# Reading an antibody interface with ribosomal protein bS16

The target is bacterial small ribosomal subunit protein bS16: MVKLRLKRVGKKFHAQYKIVAADARSPRDGKFIEELGHYDPHAKKLTLNKELLTKYLDQGAKPTDTVRTLLKQEQFYSNYIASKK

The starting binder is an antibody Fv: VH: QVQLQQSGPRLVRPSQTLSLTCAISGDSVSGRGIGWSWIRQSPSRGLEWLGRTYFDSKWRNDYAVSVKSRITVNPDTSRNQFTLQLNSVTPEDTALYYCARENDDYHDDYAGAFDYWGQGTLVTVSS VL: QSALTQPASVSGSPGQSITISCTGTSSDGGILVFVNWYQQHPDKAPKVLLYENDERASGVSSRFSGSKSGNTASLTISGLQAEDQADYHCSSDDKGDTTVFGGGTKLTVL

A model of the two together, with the target as the first chain:
């Protein structure tokens, strides 16, 4: 099962995050399939690859709760759900 | 085995400076991916993170907003220790003070857990 | 700055399960990403139980598990034992650079 989850990156004590597609059994900071976005919690800046996100969601990938919250802030998740009518 | 041993006075007068030392064995104060923090505990406020020091190209500090104007955390590489200085103390600074190691390097997906703690020093601020 | 809210106390009987919540608030719109959990027995320093929401520290029993939903993290202790009676603290970073703790929860095993 493919998950959409956060991977911690950045400098020591100044966390940043990648949004990644990864196998659910992979370690959190380990190997992942593809990078889908970036979140800077200090600047509150979210960058999304909407085409890849749609691809993985259409294939049944499950976002973690935190990723879903981020996608809702950009209204991406609401638009995606609406597009499935 | 990493061990943190605290020392310093247990009674401090109001308006003076509280100074504590944390000696490190089994690790280096300048260790890569490692931070060194002071945390205090009181019945009314629970655990409070005060600040850290760490080495990343140079020595850096992060401090809690509540104490930022009064706190300094310094490394001492020659003695393999780090210190807390808290200026202008009041009775509200009475607490059990801990030093702790923040691990930020050896885990693929962790977020700065405190994996080793000193024994604690109860500091009383009173006249 | 963010705050983490925990219940002041919880109780349970041996063999039961209990859950301790840790809810984040942020006046600047930040999101609770990762939460760590600590156990503290009387007169002892805290000990890390879980990091990054649900990863167990080395030597920690699988009876301790964690989860996060929205801005609420949860620590669940199953199969309660007398030695689980302790204080429990959550922590998280604030904006990726400072640390905040919850107010702590006293667990009583009846």
């Amino acid at each position: 099962m493919v998950k959409l989850r956060l991977k911690r990156v950045g400098k020591k004590f100044h966390a940043q995050y990648k949004i990644v597609a990864a196998d659910a059994r992979s370690p959190r900071d380990g190997k992942f399939i593809e990078e889908l976005g970036h979140y800077d919690p200090h600047a509150k800046k979210l960058t999304l690859n909407k085409e890849l996100l749609t691809k993985y969601l259409d294939q049944g990938a499950k976002p973690t709760d935190t990723v879903r919250t981020l996608l809702k802030q950009e209204q991406f998740y609401s638009n995606y759900i609406a597009s499935k009518k | 085995q990493v061990q943190l041993q605290q020392s310093g006075p247990r009674l401090v007068r109001p308006s003076q400076t509280l100074s504590l030392t944390c000696a490190i064995s089994g690790d280096s104060v300048s260790g890569r991916g490692i931070g060194w923090s002071w945390i205090r505990q009181s019945p009314s406020r629970g655990l409070e993170w005060l600040g850290r020091t760490y080495f990343d190209s140079k020595w850096r500090n992060d401090y809690a907003v509540s104490v930022k104007s009064r706190i300094t955390v310094n490394p001492d590489t020659s003695r393999n220790q780090f210190t807390l200085q808290l200026n202008s103390v009041t009775p509200e600074d009475t607490a059990l003070y801990y030093c702790a190691r923040e691990n930020d390097d050896y885990h693929d997906d962790y977020a700065g857990a405190f994996d080793y703690w000193g024994q604690g020093t109860l500091v009383t601020v009173s006249s | 700055q963010s705050a983490l809210t925990q219940p002041a106390s919880v109780s349970g009987s041996p063999g039961q399960s209990i859950t301790i919540s840790c809810t984040g608030t942020s006046s600047d719109g930040g999101i609770l990403v990762f939460v760590n959990w600590y156990q503290q027995h009387p007169d002892k320093a805290p000990k890390v139980l879980l990091y990054e929401n649900d990863e167990r520290a080395s030597g920690v029993s699988s009876r301790f598990s964690g989860s996060k939903s929205g801005n609420t993290a949860s620590l669940t202790i199953s199969g309660l034992q007398a030695e689980d009676q302790a204080d429990y603290h959550c922590s998280s970073d604030d904006k990726g650079d400072t640390t905040v703790f919850g107010g702590g929860t006293k667990l009583t095993v009846l």

Binder residues are marked HC (heavy chain) or LC (light chain) and numbered sequentially along each chain, not by an antibody scheme. All structures and binding effects here are computed by a model, not measured.

The site includes a target loop bearing Lys12, Phe13 and His14. HC Arg52, Tyr54, Glu102 and Asp104 gather around target Phe13, and HC Asp104 also forms a salt bridge with target Arg8. The light chain covers a broader surface: CDR-L1 lies against target Tyr17 on a strand and Leu70 on a helix, CDR-L2 meets target Arg28, and CDR-L3 reaches target His14, Ala15 and His42.

## 1. HC Arg52Leu + LC Phe34Leu

What happens when leucine replaces both an arginine in CDR-H2 and a phenylalanine in CDR-L1? The candidate ranks worse than the starting design, which remains the current lead.

Originally HC Arg52 rests on target Phe13, and LC Phe34 on target Tyr17. The model cannot place the altered antibody reliably, so its contacts are unknown. Leucine may be a poor substitute for flat groups that lie against aromatic rings, but the two effects cannot be separated.

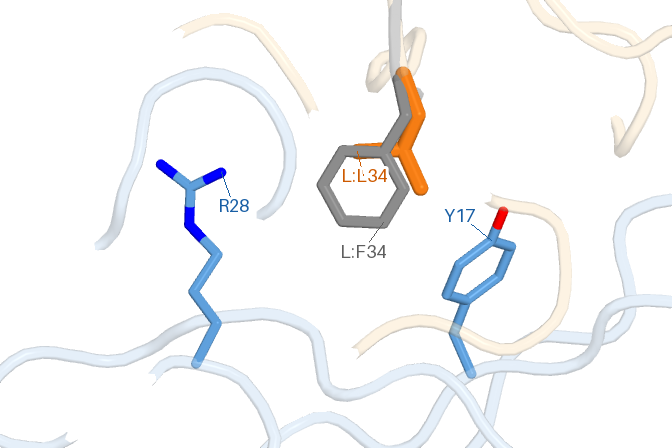
LC Phe34Leu near target Tyr17 and Arg28, with the candidate overlaid on the earlier pose, the old side chain in gray, the new in orange and target residues in blue. In every panel, a dashed line is a polar contact in that particular model; only those that persist from model to model count as bonds in the text.

## 2. LC Lys95Asn + LC Asp97Ile

How does CDR-L3 fare with two charged side chains made neutral? This pair is predicted to boost binding, and the candidate becomes the current lead.

LC Lys95 simply leans on target His42, whereas asparagine adds hydrogen bonding to it, including a link between the backbones. LC Ile97 lies against target His14, as the aspartate did, but offers the ring a nonpolar surface. Elsewhere, HC Asp62 engages target His14 and LC Ile31 reaches target Tyr39, while LC Phe34 eases away from target Tyr17. A better fit around the histidines probably helps, though the credit belongs to the pair.

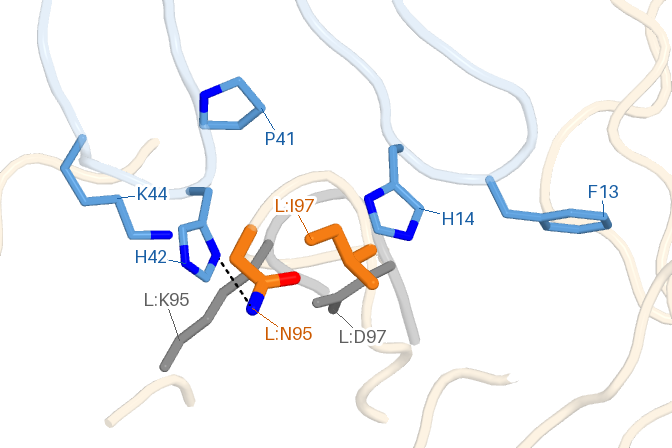
LC Lys95Asn + LC Asp97Ile with target Phe13, His14, Pro41, His42 and Lys44.

## 3. LC Gly30Ser + LC Phe34Arg

What if CDR-L1 takes on a hydroxyl and a positive charge? By the score, the result is far inferior to the current lead, and neither substitution is kept.

In the lead, LC Gly30 only grazes target Tyr39, Lys44 and Gln73, and LC Phe34 sits at the margin of target Tyr17 and Arg28. No dependable pose emerges for the candidate. An arginine near target Arg28 could be repelled, or serine could disturb the loop, but both ideas are conjecture.

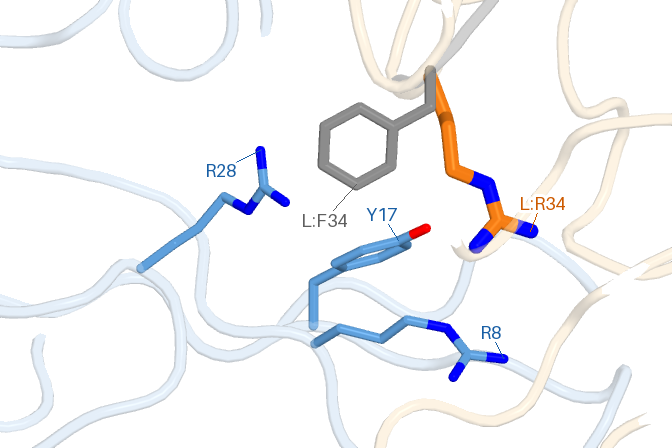
LC Phe34Arg with target Arg8, Tyr17 and Arg28.

## 4. HC Tyr106Glu

Does it matter if a CDR-H3 tyrosine becomes an acid? The ranking is essentially unchanged, so the current lead keeps its tyrosine.

That ring rests against target Asp29, while glutamate only skims target Arg8 and Asp29. LC Phe34 and LC Glu55 gain packing on target Tyr17 and Arg28 respectively, but some contact with target His14 and His42 is lost. These shifts may roughly cancel.

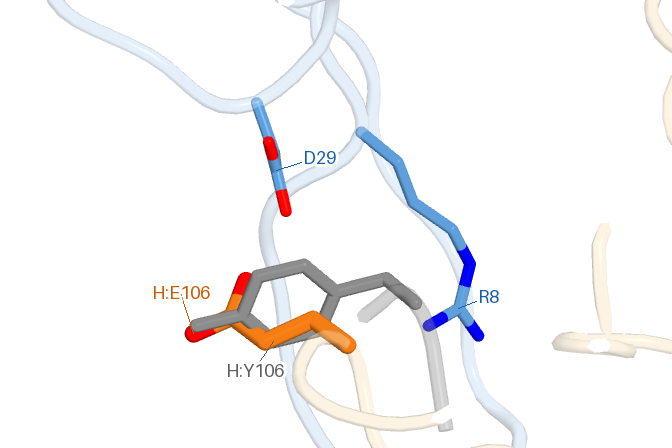
HC Tyr106Glu with target Arg8 and Asp29.

## 5. HC Glu102Gln

What comes of exchanging a CDR-H3 acid for its amide? The candidate is predicted to bind more tightly and takes over as the current lead.

Both side chains sit against target Phe13, so the contacts alone do not explain the gain. Glutamine has nearly the shape of glutamate without the charge, and a neutral group is plausibly less costly to shield from water beside a phenyl ring.

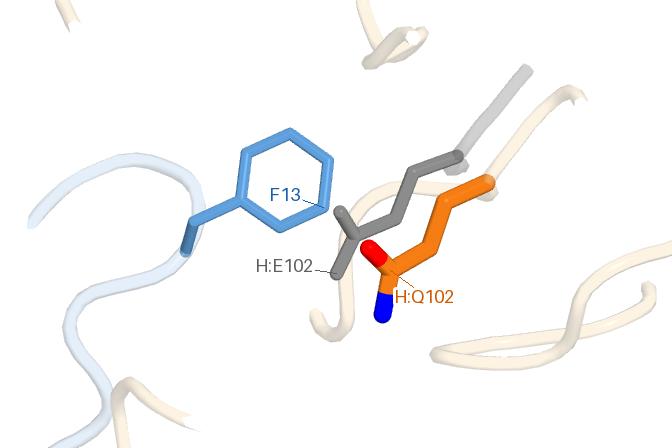
HC Glu102Gln beside target Phe13.

## 6. LC Val33Ile

What does one extra carbon do in CDR-L1? Isoleucine ranks better, and it is carried forward.

LC Val33 nestles against target Leu6 and Tyr17. Isoleucine preserves those contacts and extends to target Tyr39. Both residues are hydrophobic and branch next to the backbone, so the longer one likely fills more of this nonpolar patch without requiring a new loop shape.

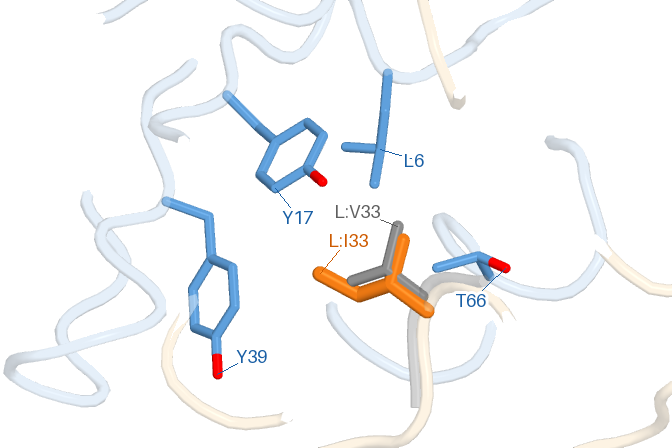
LC Val33Ile among target Leu6, Tyr17, Tyr39 and Thr66.

## 7. LC Gly30Ala

And if the extra carbon goes onto a glycine in the same loop? Predicted binding stays about level, and the current lead stands.

LC Gly30 lightly brushes target Tyr39 and Lys44, and alanine brushes only Lys44. LC Asn95 picks up a hydrogen bond to target His42, with no evident benefit overall. The new methyl group seems to find little to press against.

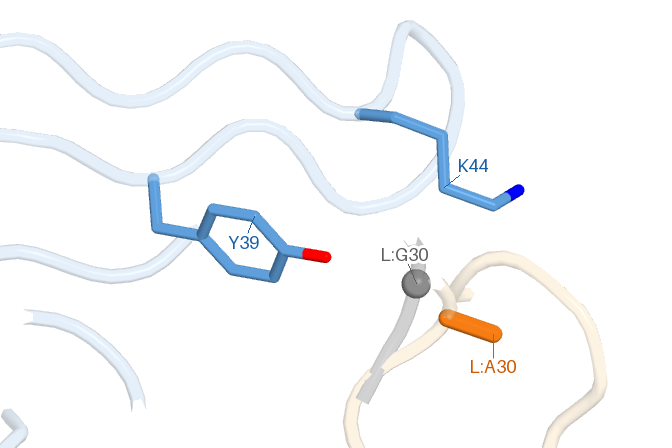
LC Gly30Ala with target Tyr39 and Lys44.

## 8. HC Tyr106Asn + LC Ile97Leu

Suppose a CDR-H3 ring becomes a small amide while a CDR-L3 isoleucine becomes its isomer: what follows? The combination is predicted to diminish binding and is set aside.

HC Tyr106 has only glancing contact with target Asp29 in this lead, and asparagine is similarly loose near target Gly10 and Lys12. LC Leu97 still lies against target His14 and His42. The clearer losses are indirect: HC Asp62 stops packing against target His14, and HC His107 loses its hydrogen bond to target Asp29. Either substitution could be unsettling its neighbours.

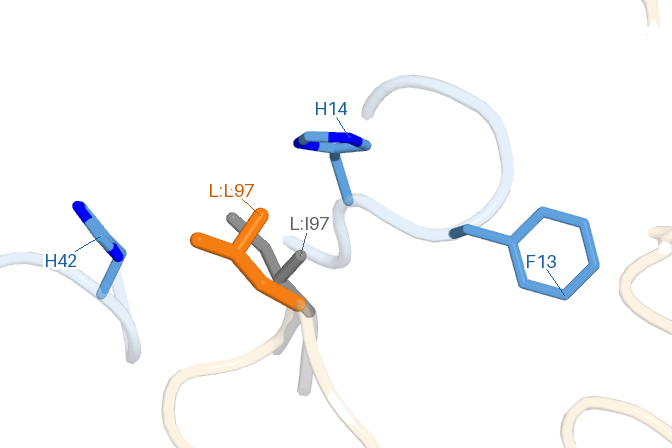
LC Ile97Leu with target Phe13, His14 and His42.

## 9. LC Gly96Leu

How does the interface respond to leucine in place of the CDR-L3 glycine? The candidate ranks far worse, so glycine stays.

LC Gly96 hydrogen-bonds to target Ala15, backbone to backbone. Leucine loses that bond and merely grazes target His42, while the backbone link between LC Asn95 and target His42 also disappears. The likely lesson is that this loop needs glycine's small size or flexibility to approach the target closely.

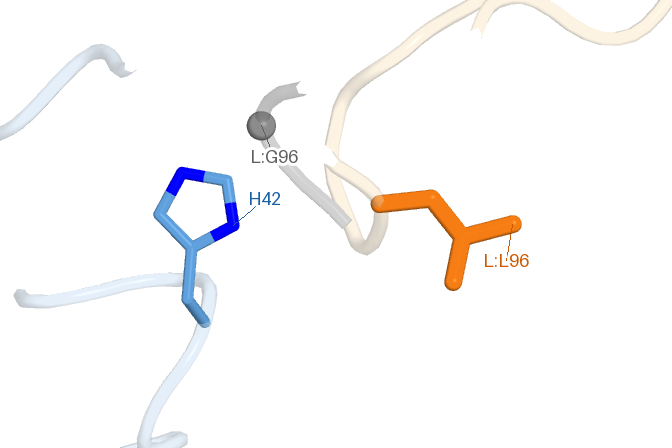
LC Gly96Leu near target His42, with the earlier binder overlaid on the new pose.

## 10. HC Arg52Met

What if the CDR-H2 arginine gives way to another long side chain, this time uncharged? Methionine is predicted to bind far more weakly and is not adopted.

HC Arg52 lies against target Phe13, but the candidate yields no trustworthy pose for comparison. A positively charged guanidinium group can interact favorably with an aromatic face, and losing that interaction is one possible explanation.

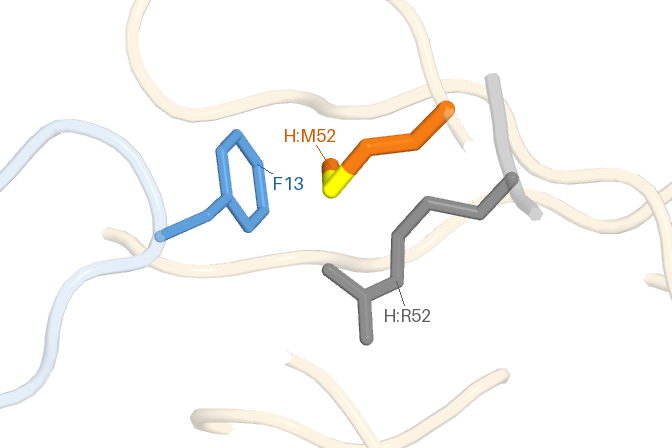
HC Arg52Met beside target Phe13.

## 11. HC Arg52Met + LC Glu52Ser

How does the same methionine fare alongside a serine in CDR-L2? This candidate is inferior by the score, leaving the current lead in place.

Here HC Met52 does settle against target Phe13, although HC Tyr54 and HC Asp56 come away from target Lys12. LC Glu52 forms a salt bridge with target Arg28 in the lead, while serine finds no lasting partner. These losses may account for the decline, and touching Phe13 is apparently not enough. The contacts do not explain why the pair suffers less than methionine alone.

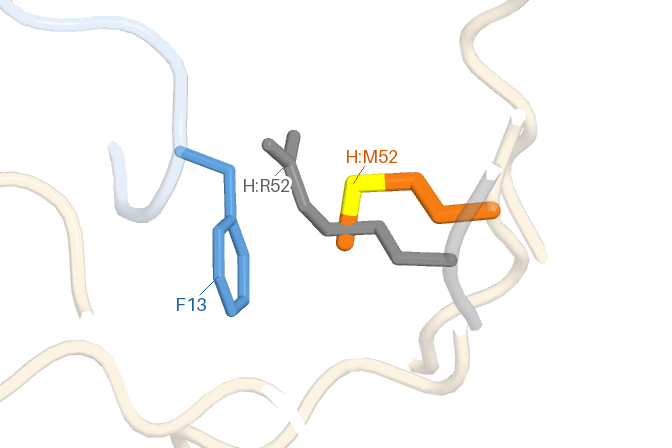
HC Arg52Met from the paired substitution, shown with target Phe13.

## 12. HC Gln102Glu + LC Ile97Asp

What happens when two of the starting acids return? The candidate ranks far worse, and both neutral residues are retained.

HC position 102 contacts target Phe13 either way. LC Ile97 fits against target His14 and His42, but aspartate hardly reaches them. HC Asp62 also releases target His14, and HC Asp104 loses its packing on target Lys12. A new salt bridge from LC Asp28 to target Lys44 does not make up the difference. The result fits a preference for neutral side chains beside these rings, although only HC position 102 has been tested alone.

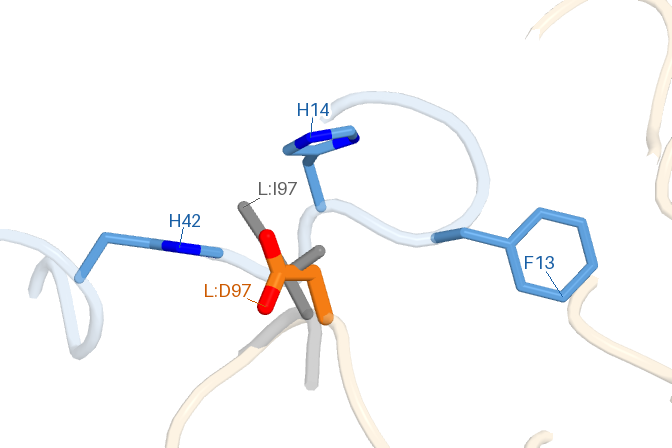
LC Ile97Asp with target Phe13, His14 and His42.

## 13. HC Asp108Glu + HC Ala111Tyr

What is the effect of lengthening an acid and adding a ring in CDR-H3? The pair is superior by the score, making this candidate the current lead.

HC Asp108 forms a salt bridge with target Arg5 and rests on target Arg28, while glutamate retains just a faint touch on Arg28. HC Ala111 has no stable contact, but tyrosine reaches far enough to hydrogen-bond with target Arg8. HC Tyr106 also settles onto target Arg28 and Asp29, with a backbone hydrogen bond to Arg28. The rearranged contacts appear to outweigh the lost salt bridge, though neither substitution is isolated.

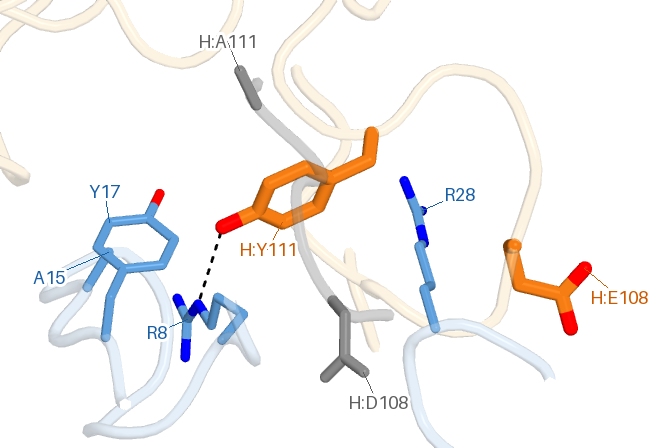
HC Asp108Glu + HC Ala111Tyr with target Arg8, Ala15, Tyr17 and Arg28, the earlier binder overlaid on the new pose.

## 14. LC Asp93Ile

What if another CDR-L3 aspartate becomes isoleucine? Binding is predicted to weaken, so the aspartate remains.

LC Asp93 scarcely meets target Tyr17, and isoleucine makes no consistent target contact. Across the interface, HC Tyr111 trades its hydrogen bond to target Arg8 for simple packing, and HC Tyr106 leaves target Arg28 as HC Asp109 forms a salt bridge there. The aspartate may therefore support the arrangement of CDR-H3 indirectly.

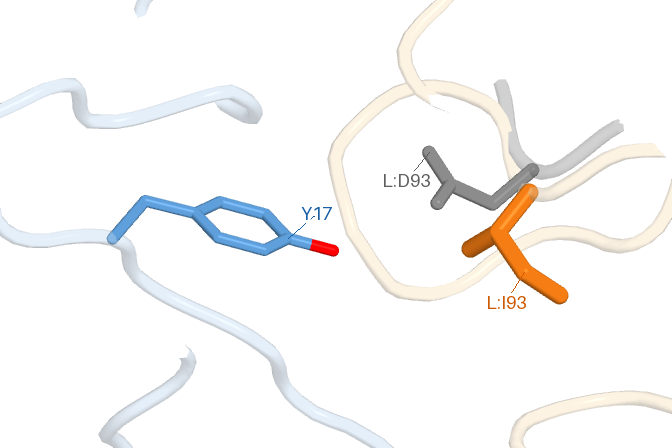
LC Asp93Ile near target Tyr17.

## 15. HC Phe55Trp

Does a larger aromatic ring in CDR-H2 change anything? The two designs rank about equally, and phenylalanine is kept.

Either residue makes a backbone hydrogen bond to target Lys12. Neither ring packs against the target, which probably explains why its size matters so little.

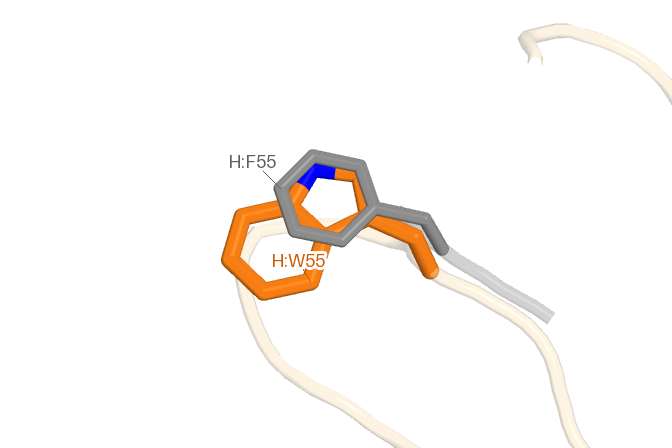
HC Phe55Trp, with no target residue near enough to draw.

## The final design and what the target favors

The best design is candidate 13, which ranks far better than the start. It carries HC Glu102Gln + HC Asp108Glu + HC Ala111Tyr and LC Val33Ile + LC Lys95Asn + LC Asp97Ile.

Its sequence is: VH: QVQLQQSGPRLVRPSQTLSLTCAISGDSVSGRGIGWSWIRQSPSRGLEWLGRTYFDSKWRNDYAVSVKSRITVNPDTSRNQFTLQLNSVTPEDTALYYCARQNDDYHEDYYGAFDYWGQGTLVTVSS VL: QSALTQPASVSGSPGQSITISCTGTSSDGGILIFVNWYQQHPDKAPKVLLYENDERASGVSSRFSGSKSGNTASLTISGLQAEDQADYHCSSDDNGITTVFGGGTKLTVL

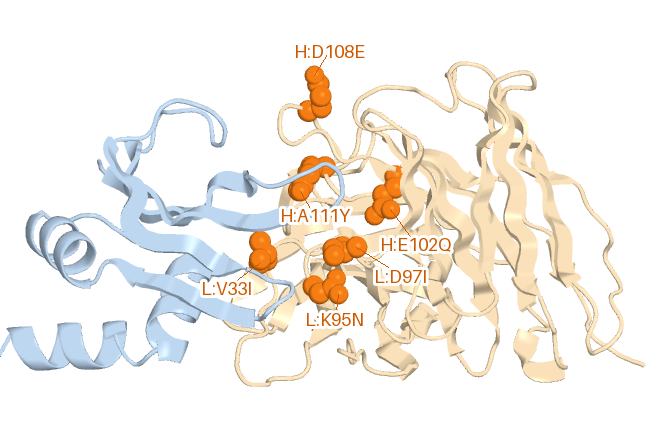
The whole final complex, with the target in pale blue, the binder in pale orange and side chains that differ from the start as orange spheres.

Around target Lys12 and Phe13, the predictions favor arginine at HC 52 and neutral glutamine at HC 102, alongside the retained HC Tyr54 and HC Asp104. At target His14, Ala15 and His42, they favor an amide, a glycine and a branched hydrophobe in succession: LC Asn95, Gly96 and Ile97. The patch formed by target Leu6, Tyr17 and Tyr39 suits isoleucine at LC 33, with aromatic LC Phe34 beside it. Target Arg8 and Arg28 are met by acids and tyrosines, notably HC Asp104, LC Glu52, HC Tyr106 and HC Tyr111, the last favored together with HC Glu108.

The predictions argue against bulk at LC 96, an aliphatic replacement for HC Arg52, isoleucine at LC 93, and restoring the acids at HC 102 and LC 97. Overall, they favor close backbone pairing and neutral packing around the target's rings, with the arginine at Phe13 preserved and polar partners facing the target's own arginines.